Mutations in an antibody Fv modeled against a Sphingomonas DUF5110 domain-containing protein

Target sequence: MPNGPLELHVYPGQDCSGQLYWDDGVSIRGDSLRQTVRCTLGKDGIMLHFDKREGSFRPWWKQIAVTVHGWTGPAKVRGVAGVETDAERRTVRFVIPDQKRASDFVLSRF

Starting Fv, numbered sequentially along each chain: VH: EVQLVESGGGLVKPGGSLRLSCAASGYTDDGYEMHWVRQAPGKGLEWIGYIPLKYGSTHYNEKFKTRFTISVDKAKNSAYLQMNSLRAEDTAVYYCTRQEISFSGLDYWGQGTLVTVSS VL: DIQMTQSPSSLSASVGDRVTITCRASEDNIYDLAWYQQKPGKVPKLLIYDTSKLQTGVPSRFSGTGSGTDYTLTISSLQPEDVATYFCQQYRYQTVTFGQGTKLEIK

Folding the sequences together gives this model.
Amino acid sequence: MPNGPLELHVYPGQDCSGQLYWDDGVSIRGDSLRQTVRCTLGKDGIMLHFDKREGSFRPWWKQIAVTVHGWTGPAKVRGVAGVETDAERRTVRFVIPDQKRASDFVLSRF
Amino acid sequence: EVQLVESGGGLVKPGGSLRLSCAASGYTDDGYEMHWVRQAPGKGLEWIGYIPLKYGSTHYNEKFKTRFTISVDKAKNSAYLQMNSLRAEDTAVYYCTRQEISFSGLDYWGQGTLVTVSS
Amino acid sequence: DIQMTQSPSSLSASVGDRVTITCRASEDNIYDLAWYQQKPGKVPKLLIYDTSKLQTGVPSRFSGTGSGTDYTLTISSLQPEDVATYFCQQYRYQTVTFGQGTKLEIK
């Protein structure tokens, strides 16, 4: 089993969406997990939205490490500590807990 | 300027229901979240939940999740708190308040509406 | 859920005193922490956001500090109009928690 957070890479452009999908890999009717993740450019930052998760698959991860690409300058994520910027890679990285419920994270330039 | 006005409070018997409204003005986009917070007489502030206008997904204090429902009507610039199965301990002033997404604080508060749950 | 515990529950101080109020979170990590003032009979008013940033129109005698689990609101020189109850508030992962409040009075 993998050990560590799920790595999620976000490449904001115009519209941005993707889907997390996992299953047990052994049965047609086995547990699965689907969760749509979206990003929206705002005037002062990026809103990252996780839809409510569907399915009963129990994920092997407990945290999600989010890396947002194409970001320069200072970065803040509301309600999230330990936001790291990398000027050379032009990225922002932060870690959030894995959640079934819908959630929003706002990345802004302070 | 942003203004929030709550309405719909009043006297209701235990077990009853009540729907509070919050009319908002002075906003031009959907980069806001609408929160409900209550304060029992002589007590502190208690967060109920919120709804982000952009995606409309609600988030609740687990204490209220089964009895209270938050919704928004963007066309009327209004948020709502539906309260069911009311109890005496739900007696409080109920505030709506907004948070701009780029801030971490609740910077605009309504004047509150009193809900009294009593036989 | 994160619990926010304020100390003290109440205090009396004299005009001109330096006043500190603390707020402790039940879990470590840096949080978006805000402080509110509620004067008697009034609605709450935001004083400090993002731990240390002063809201527009708030007097400079108010300041906020903290990290991890421990946060402090300071009034550098208490004024008569500062009589109020003060609340801290955290936001983390779509959940808000208020501290229980600290009632401040003038001797």

All structures and binding outcomes here are predictions from computer models of the complex, not measurements.

Step 1. VH P52A/F103W is combined with VL I30Y/D32P. VH Pro52, VH Phe103 and VL Ile30 only graze target Asp104, Arg78 and Ala81, respectively, whereas VL Asp32 (CDR-L1) lies against target Arg78 and hydrogen-bonds to the Gly79 backbone. The set is predicted to destabilize the complex, and the starting design remains the current lead. No reliable binding mode emerges. Proline cannot reproduce the aspartate's polar contact, but any of the mutations could be responsible.

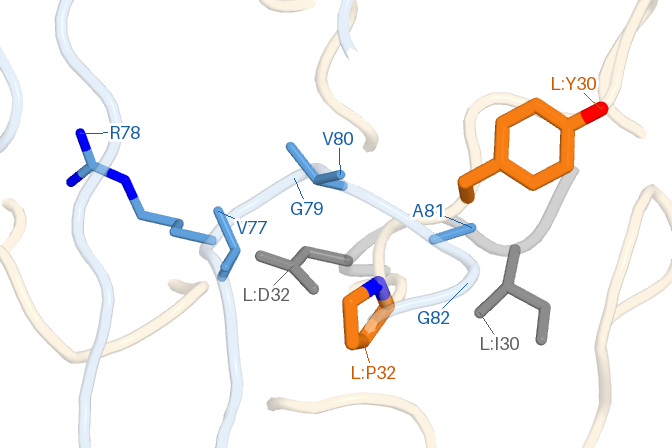
Overlay of VL I30Y/D32P near target Arg78 to Ala81, with old side chains gray, new ones orange and target residues blue. These views use one predicted model apiece and draw its polar contacts as dashes; only those that persist from model to model count as bonds in the text.

Step 2. VL Q94H replaces a CDR-L3 glutamine that hydrogen-bonds to target Gln99 and the Asp104 backbone and rests on Ser103. It is predicted to stabilize the complex and is carried forward. Histidine keeps the backbone bond and exchanges the other contacts for packing on target Phe105, so a ring that can also hydrogen-bond appears to suit this strand. Elsewhere, VH Tyr55 reaches target Arg38, the VH Thr58 backbone bonds to target Arg101, and VH Ser104 bonds to target Lys76.

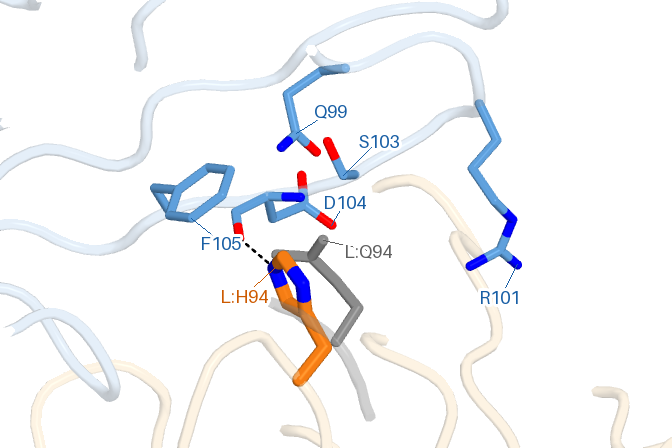
VL Q94H with target Gln99, Asp104 and Phe105.

Step 3. VH S102V alters a CDR-H3 serine in marginal contact with target Val106 and Ser108. The variant, predicted to stabilize the complex, becomes the current lead. Valine packs against target Ser108, and VL Tyr31 gains contact with target Gly79. The larger, nonpolar side chain probably covers the strand more fully than serine does.

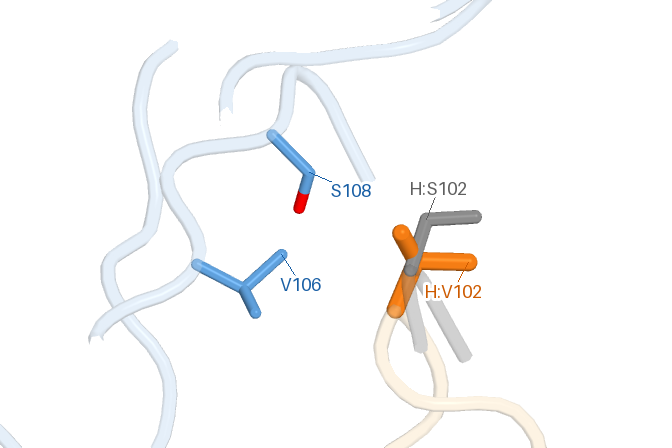
VH S102V with target Val106 and Ser108.

Step 4. VH S57T adds a methyl group to a CDR-H2 serine resting on target Ala102. This is predicted to destabilize the complex and is dropped. Threonine retains that packing and adds a hydrogen bond to target Asp104, but VL Tyr31 leaves target Gly79. The local contacts do not explain the result, which cautions against judging a mutation by a new hydrogen bond.

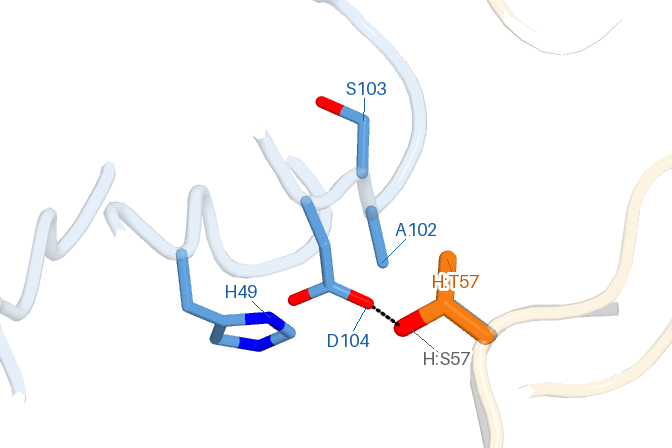
VH S57T with target Ala102 and Asp104.

Step 5. VH E100P puts proline in place of a CDR-H3 glutamate that just reaches target Arg78. Predicted stability is essentially unchanged, and the current lead stands. The backbone at this position now hydrogen-bonds to target Arg78, while the bond from VH Ser104 to target Lys76 disappears. The gain and loss may cancel, and the glutamate's charge seems dispensable.

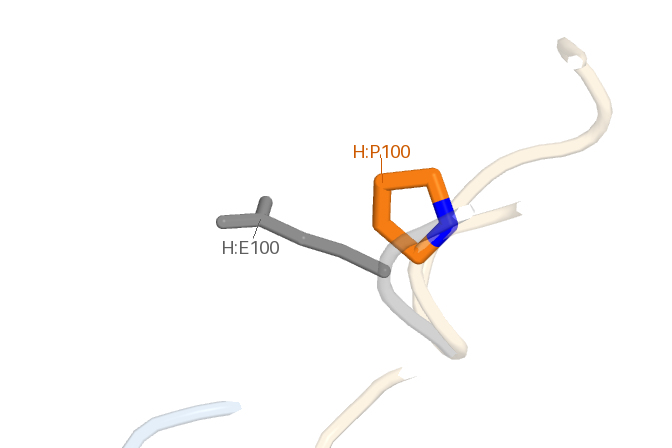
Close-up of VH E100P, with no target residue near enough to draw.

Step 6. VL I30D introduces a charge in CDR-L1, where the isoleucine has no consistent target contact. It is predicted to destabilize the complex strongly and is not kept. The aspartate forms a salt bridge and a backbone hydrogen bond with target Lys76, but the Fv shifts. VH Asn-free CDR-H2 gains a backbone bond from Ser57 to target Asp104, and VH Ile101 and Val102 reach target Thr40 and Gly42, while VH Lys54 and Tyr55 both lose target Met47. In this background, the new ion pair may come at the expense of the overall fit.

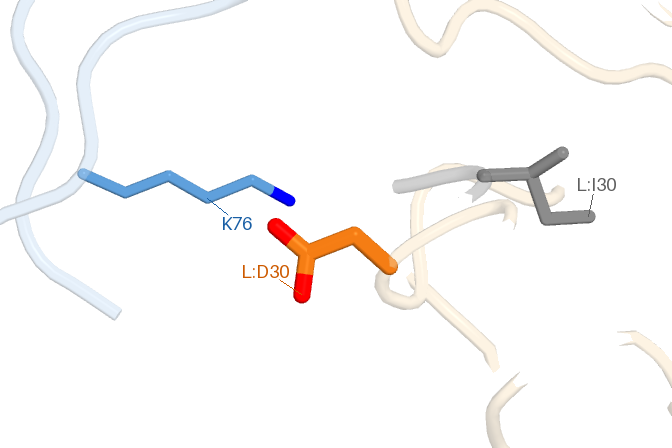
Overlay of VL I30D with target Lys76.

Step 7. VH D29S/S57N is combined with VL I30D/Y91I. VH Asp29 (CDR-H1) and VL Ile30 lack persistent contacts, VH Ser57 rests on target Ala102, and VL Tyr91 (CDR-L3) hydrogen-bonds to target Arg78 and packs on it and Gly79. Together the mutations are predicted to stabilize the complex, and all enter the current lead. VH Asn57 keeps target Ala102 and bonds to Asp104, while VL Ile91 retains only the packing on target Arg78. VH Ser29 stays out of contact, and VL Asp30 merely brushes target Ala81, without the salt bridge of step 6. The VH Glu100 backbone gains a bond to target Arg78; VH Tyr55, VH Ser104 and VL Asp32 lose target Arg38, Lys76 and Gly79, respectively. No single mutation can be credited, particularly as threonine at VH 57 also bonds to target Asp104 without benefit.

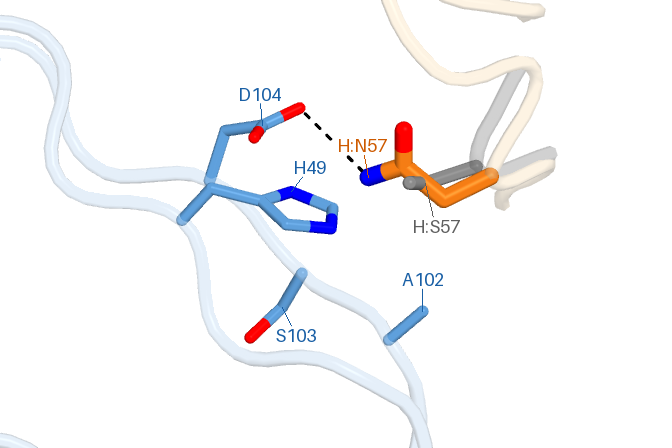
VH S57N with target His49, Ala102 and Asp104.

Step 8. VL V96W enlarges a CDR-L3 valine that makes no lasting contact with the target. The mutation is predicted to destabilize the complex markedly and is discarded. Tryptophan scarcely reaches target Arg78, and the Fv moves. VH Lys54 and Tyr55 gain hydrogen bonds to target Thr40, but the salt bridge between VH Glu33 and target Arg78 is lost, along with packing on target Met47 and Ala102. The bulky ring probably crowds the site that receives the arginine.

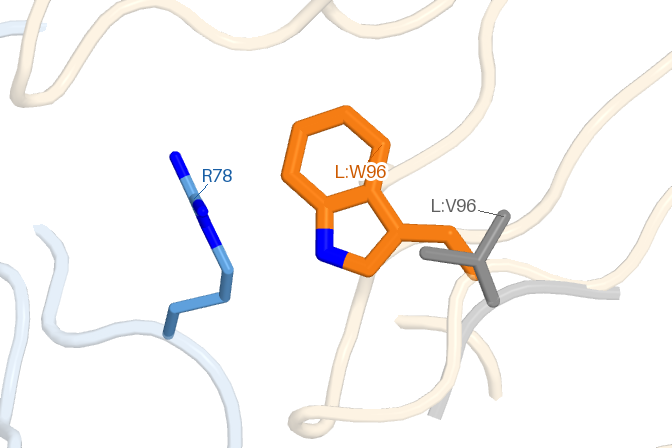
Overlay of VL V96W with target Arg78.

Step 9. VH S104H is combined with VL D50S/R92T/Y93G. VH Ser104 and VL Arg92 lightly touch target Arg78 and Gly79, respectively, and VL Asp50 (CDR-L2) forms a salt bridge with target Lys76. VL Tyr93 (CDR-L3) packs on target Val80, Ile96 and Pro97, and its backbone bonds to that of target Gly79. The combination is predicted to destabilize the complex severely, leaving the current lead in place. The variant cannot be positioned with confidence. Removal of the ion pair and of the aromatic ring are both plausible causes, though neither is isolated here.

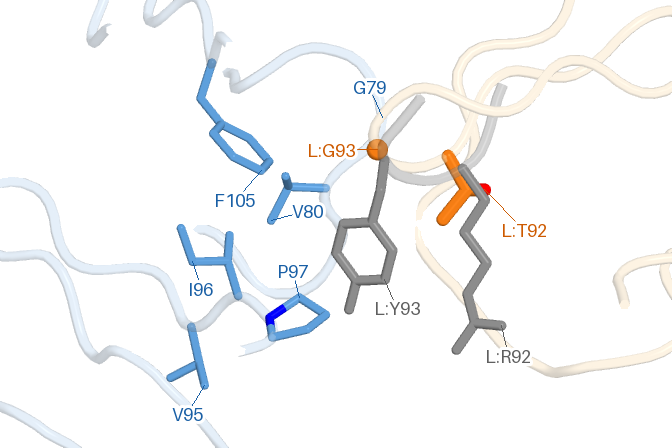
Overlay of VL R92T/Y93G with target Gly79, Val80, Ile96 and Pro97.

Step 10. VH I101V shortens a CDR-H3 isoleucine that packs on target Val106 and bonds through its backbone to target Arg78. The predicted effect on stability is neutral, so isoleucine stays. Valine preserves both interactions, suggesting that the extra carbon contributes little.

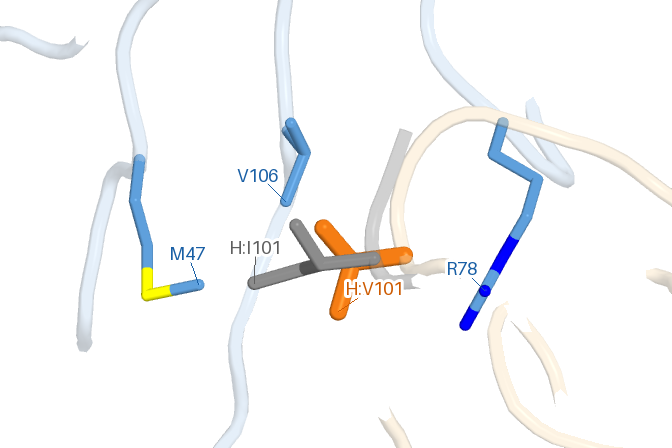
VH I101V with target Met47, Arg78 and Val106.

Step 11. VL D32N neutralizes the CDR-L1 aspartate, which in the current lead forms a salt bridge with target Lys76. It is predicted to destabilize the complex substantially and is rejected. Asparagine still hydrogen-bonds to the lysine, but the Fv is displaced. CDR-H2 gains contacts with target Arg38, Thr40 and His49, while VH His59, VH Glu100 and VL Tyr31 lose target Ser103, Arg78 and Gly79, respectively. Because the amide is nearly the same size as the acid, the missing charge is the likely cause.

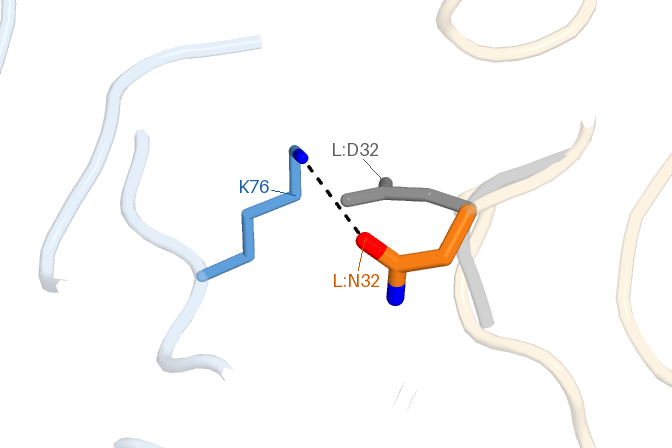
Overlay of VL D32N with target Lys76.

Step 12. VH P52E replaces a CDR-H2 proline at the edge of contact with target Asp104. The variant is predicted to destabilize the complex sharply and goes no further. Glutamate brings a negative charge close to that aspartate. VL His94 gains packing on target Asp104, but VL Tyr31 loses the target loop from Gly79 to Ala81. Charge repulsion is a likely explanation, perhaps compounded by loss of proline's rigidity.

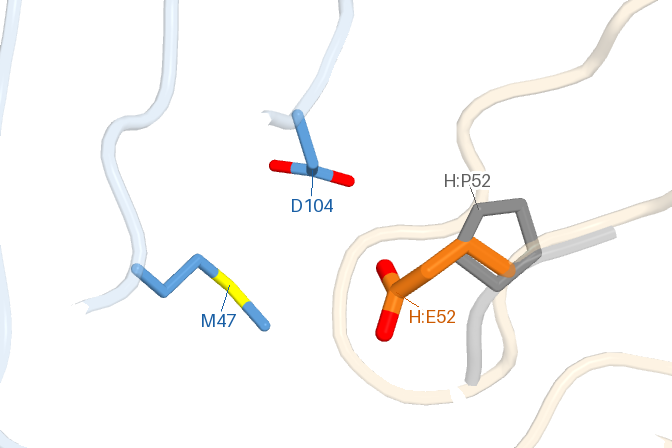
VH P52E with target Met47 and Asp104.

Step 13. VL I91N substitutes an amide for the CDR-L3 isoleucine lying against target Arg78. It is predicted to destabilize the complex greatly, and isoleucine is retained. The model yields no dependable placement. Tyrosine and isoleucine both pack on the arginine, so this position probably needs more nonpolar surface than asparagine offers.

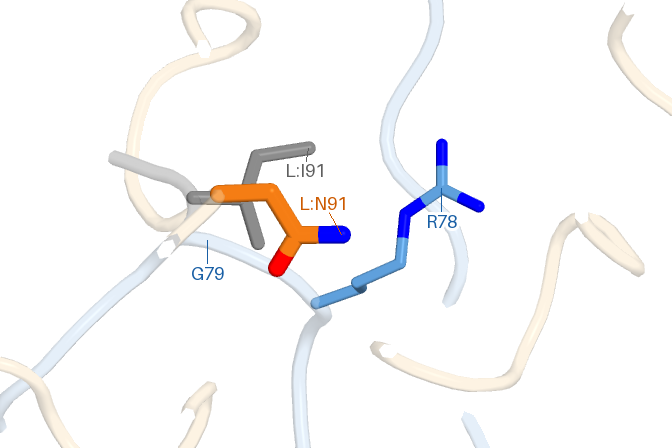
Overlay of VL I91N with target Arg78 and Gly79.

Step 14. VL D30I restores the original CDR-L1 residue in place of an aspartate that skims target Ala81. Predicted stability is about the same, and the current lead keeps aspartate. Isoleucine makes equally slight contact; VH Tyr55 regains target Arg38, while VL Tyr31 and Ile91 lose target Ala81 and Arg78, respectively. VL Asp30 therefore seems unnecessary for the gain in step 7, and its penalty in step 6 appears to depend on the surrounding sequence.

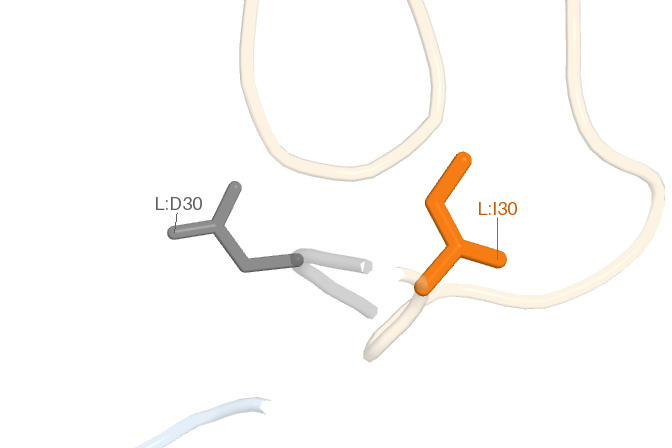
Overlay of VL D30I, with no target residue near enough to draw.

Step 15. VL Y93D exchanges the CDR-L3 tyrosine covering target Val80, Ile96 and Pro97 for an acid. This is predicted to destabilize the complex heavily and is not adopted. No well-defined binding mode remains. A short, charged side chain is presumably a poor match for this hydrophobic patch, consistent with step 9, where the ring is also removed.

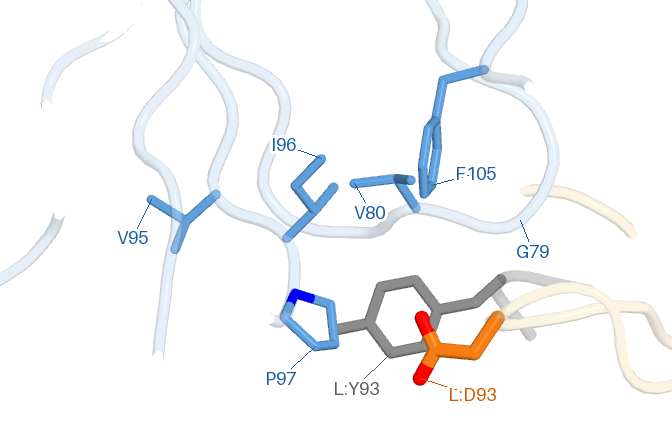
Overlay of VL Y93D with target Val80, Ile96, Pro97 and Phe105.

Step 16. VH Y55D replaces the CDR-H2 tyrosine packed on target Met47 and His49. The mutation is predicted to destabilize the complex considerably and is set aside. Aspartate hardly reaches target Met47, VH Lys54 loses that residue too, and the backbone bond from VH Glu100 to target Arg78 breaks. This face of the target's strands seems to need a broad side chain to cover it.

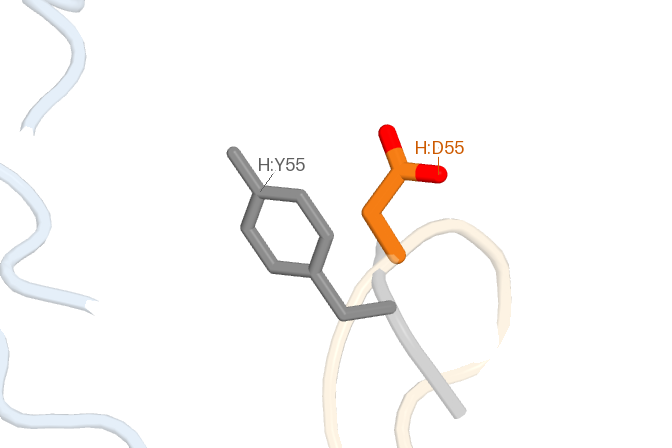
Overlay of VH Y55D, with no target residue near enough to draw.

Step 17. VH Y50P/Y55L/I101V is combined with VL D30G. VH Tyr50 (CDR-H2) and VL Asp30 only graze target Arg78 and Ala81, respectively. VH Tyr55 covers target Met47 and His49, and VH Ile101 contacts target Arg78 and Val106. The set is predicted to destabilize the complex strongly and is not carried forward. Its placement is unresolved. Since VH I101V is neutral alone, suspicion falls on the others: proline may distort CDR-H2, leucine lacks the ring, and glycine may loosen CDR-L1.

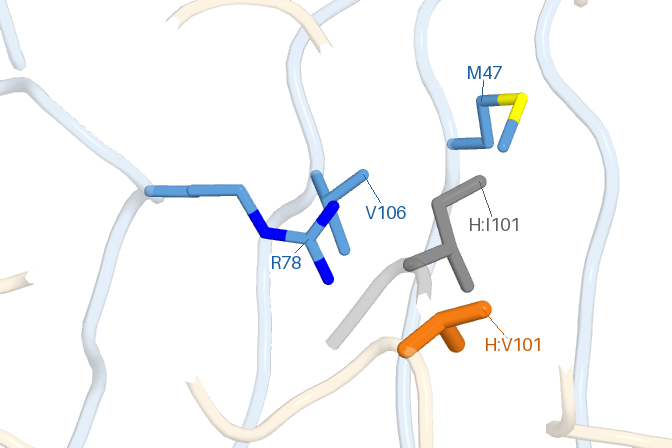
VH I101V with target Met47, Arg78 and Val106.

The best design overall is the one from step 7, carrying VH D29S/S57N/S102V and VL I30D/Y91I/Q94H. It is predicted to form a much more stable complex than the starting Fv, although confidence in its modeled interface is only moderate.

Final sequence: VH: EVQLVESGGGLVKPGGSLRLSCAASGYTSDGYEMHWVRQAPGKGLEWIGYIPLKYGNTHYNEKFKTRFTISVDKAKNSAYLQMNSLRAEDTAVYYCTRQEIVFSGLDYWGQGTLVTVSS VL: DIQMTQSPSSLSASVGDRVTITCRASEDNDYDLAWYQQKPGKVPKLLIYDTSKLQTGVPSRFSGTGSGTDYTLTISSLQPEDVATYFCQQIRYHTVTFGQGTKLEIK

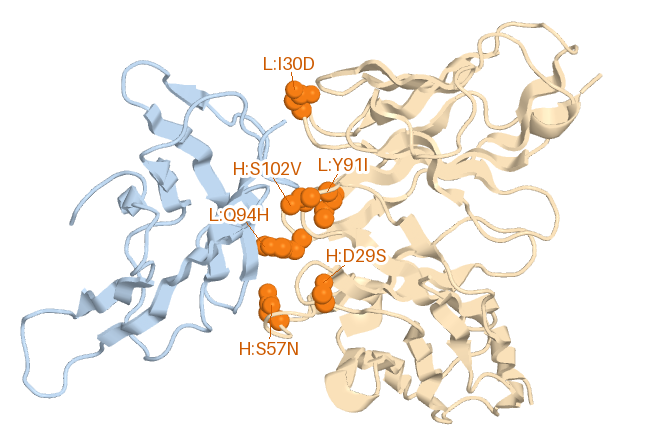
The final complex, with the target pale blue, the binder pale orange and side chains that differ from the start as orange spheres.

Around the target loop containing Lys76 and Arg78, the predictions favor complementary charge supported by packing. VL Asp32 and Asp50 pair with target Lys76, and a neutral amide is a poor substitute at VL 32. Target Arg78 is held by the acid of VH Glu33, the backbone of VH Glu100 and Ile101, and a largely nonpolar side chain at VL 91. VL Tyr31 covers target Gly79 to Ala81.

On the adjoining surfaces, the predictions favor rings: VL Tyr93 over target Val80, Ile96 and Pro97, VH Tyr55 over target Met47 and His49, and VL His94 against target Phe105 with a bond to the Asp104 backbone. Branched aliphatic residues suit the strand bearing target Val106 and Ser108, with isoleucine or valine at VH 101 and valine at VH 102.

The models argue against acids in place of VH Tyr55 or VL Tyr93, negative charge at VH 52 beside target Asp104, a small polar residue at VL 91, and tryptophan at VL 96. They also show that an added hydrogen bond or salt bridge need not improve predicted binding when established contacts are lost elsewhere.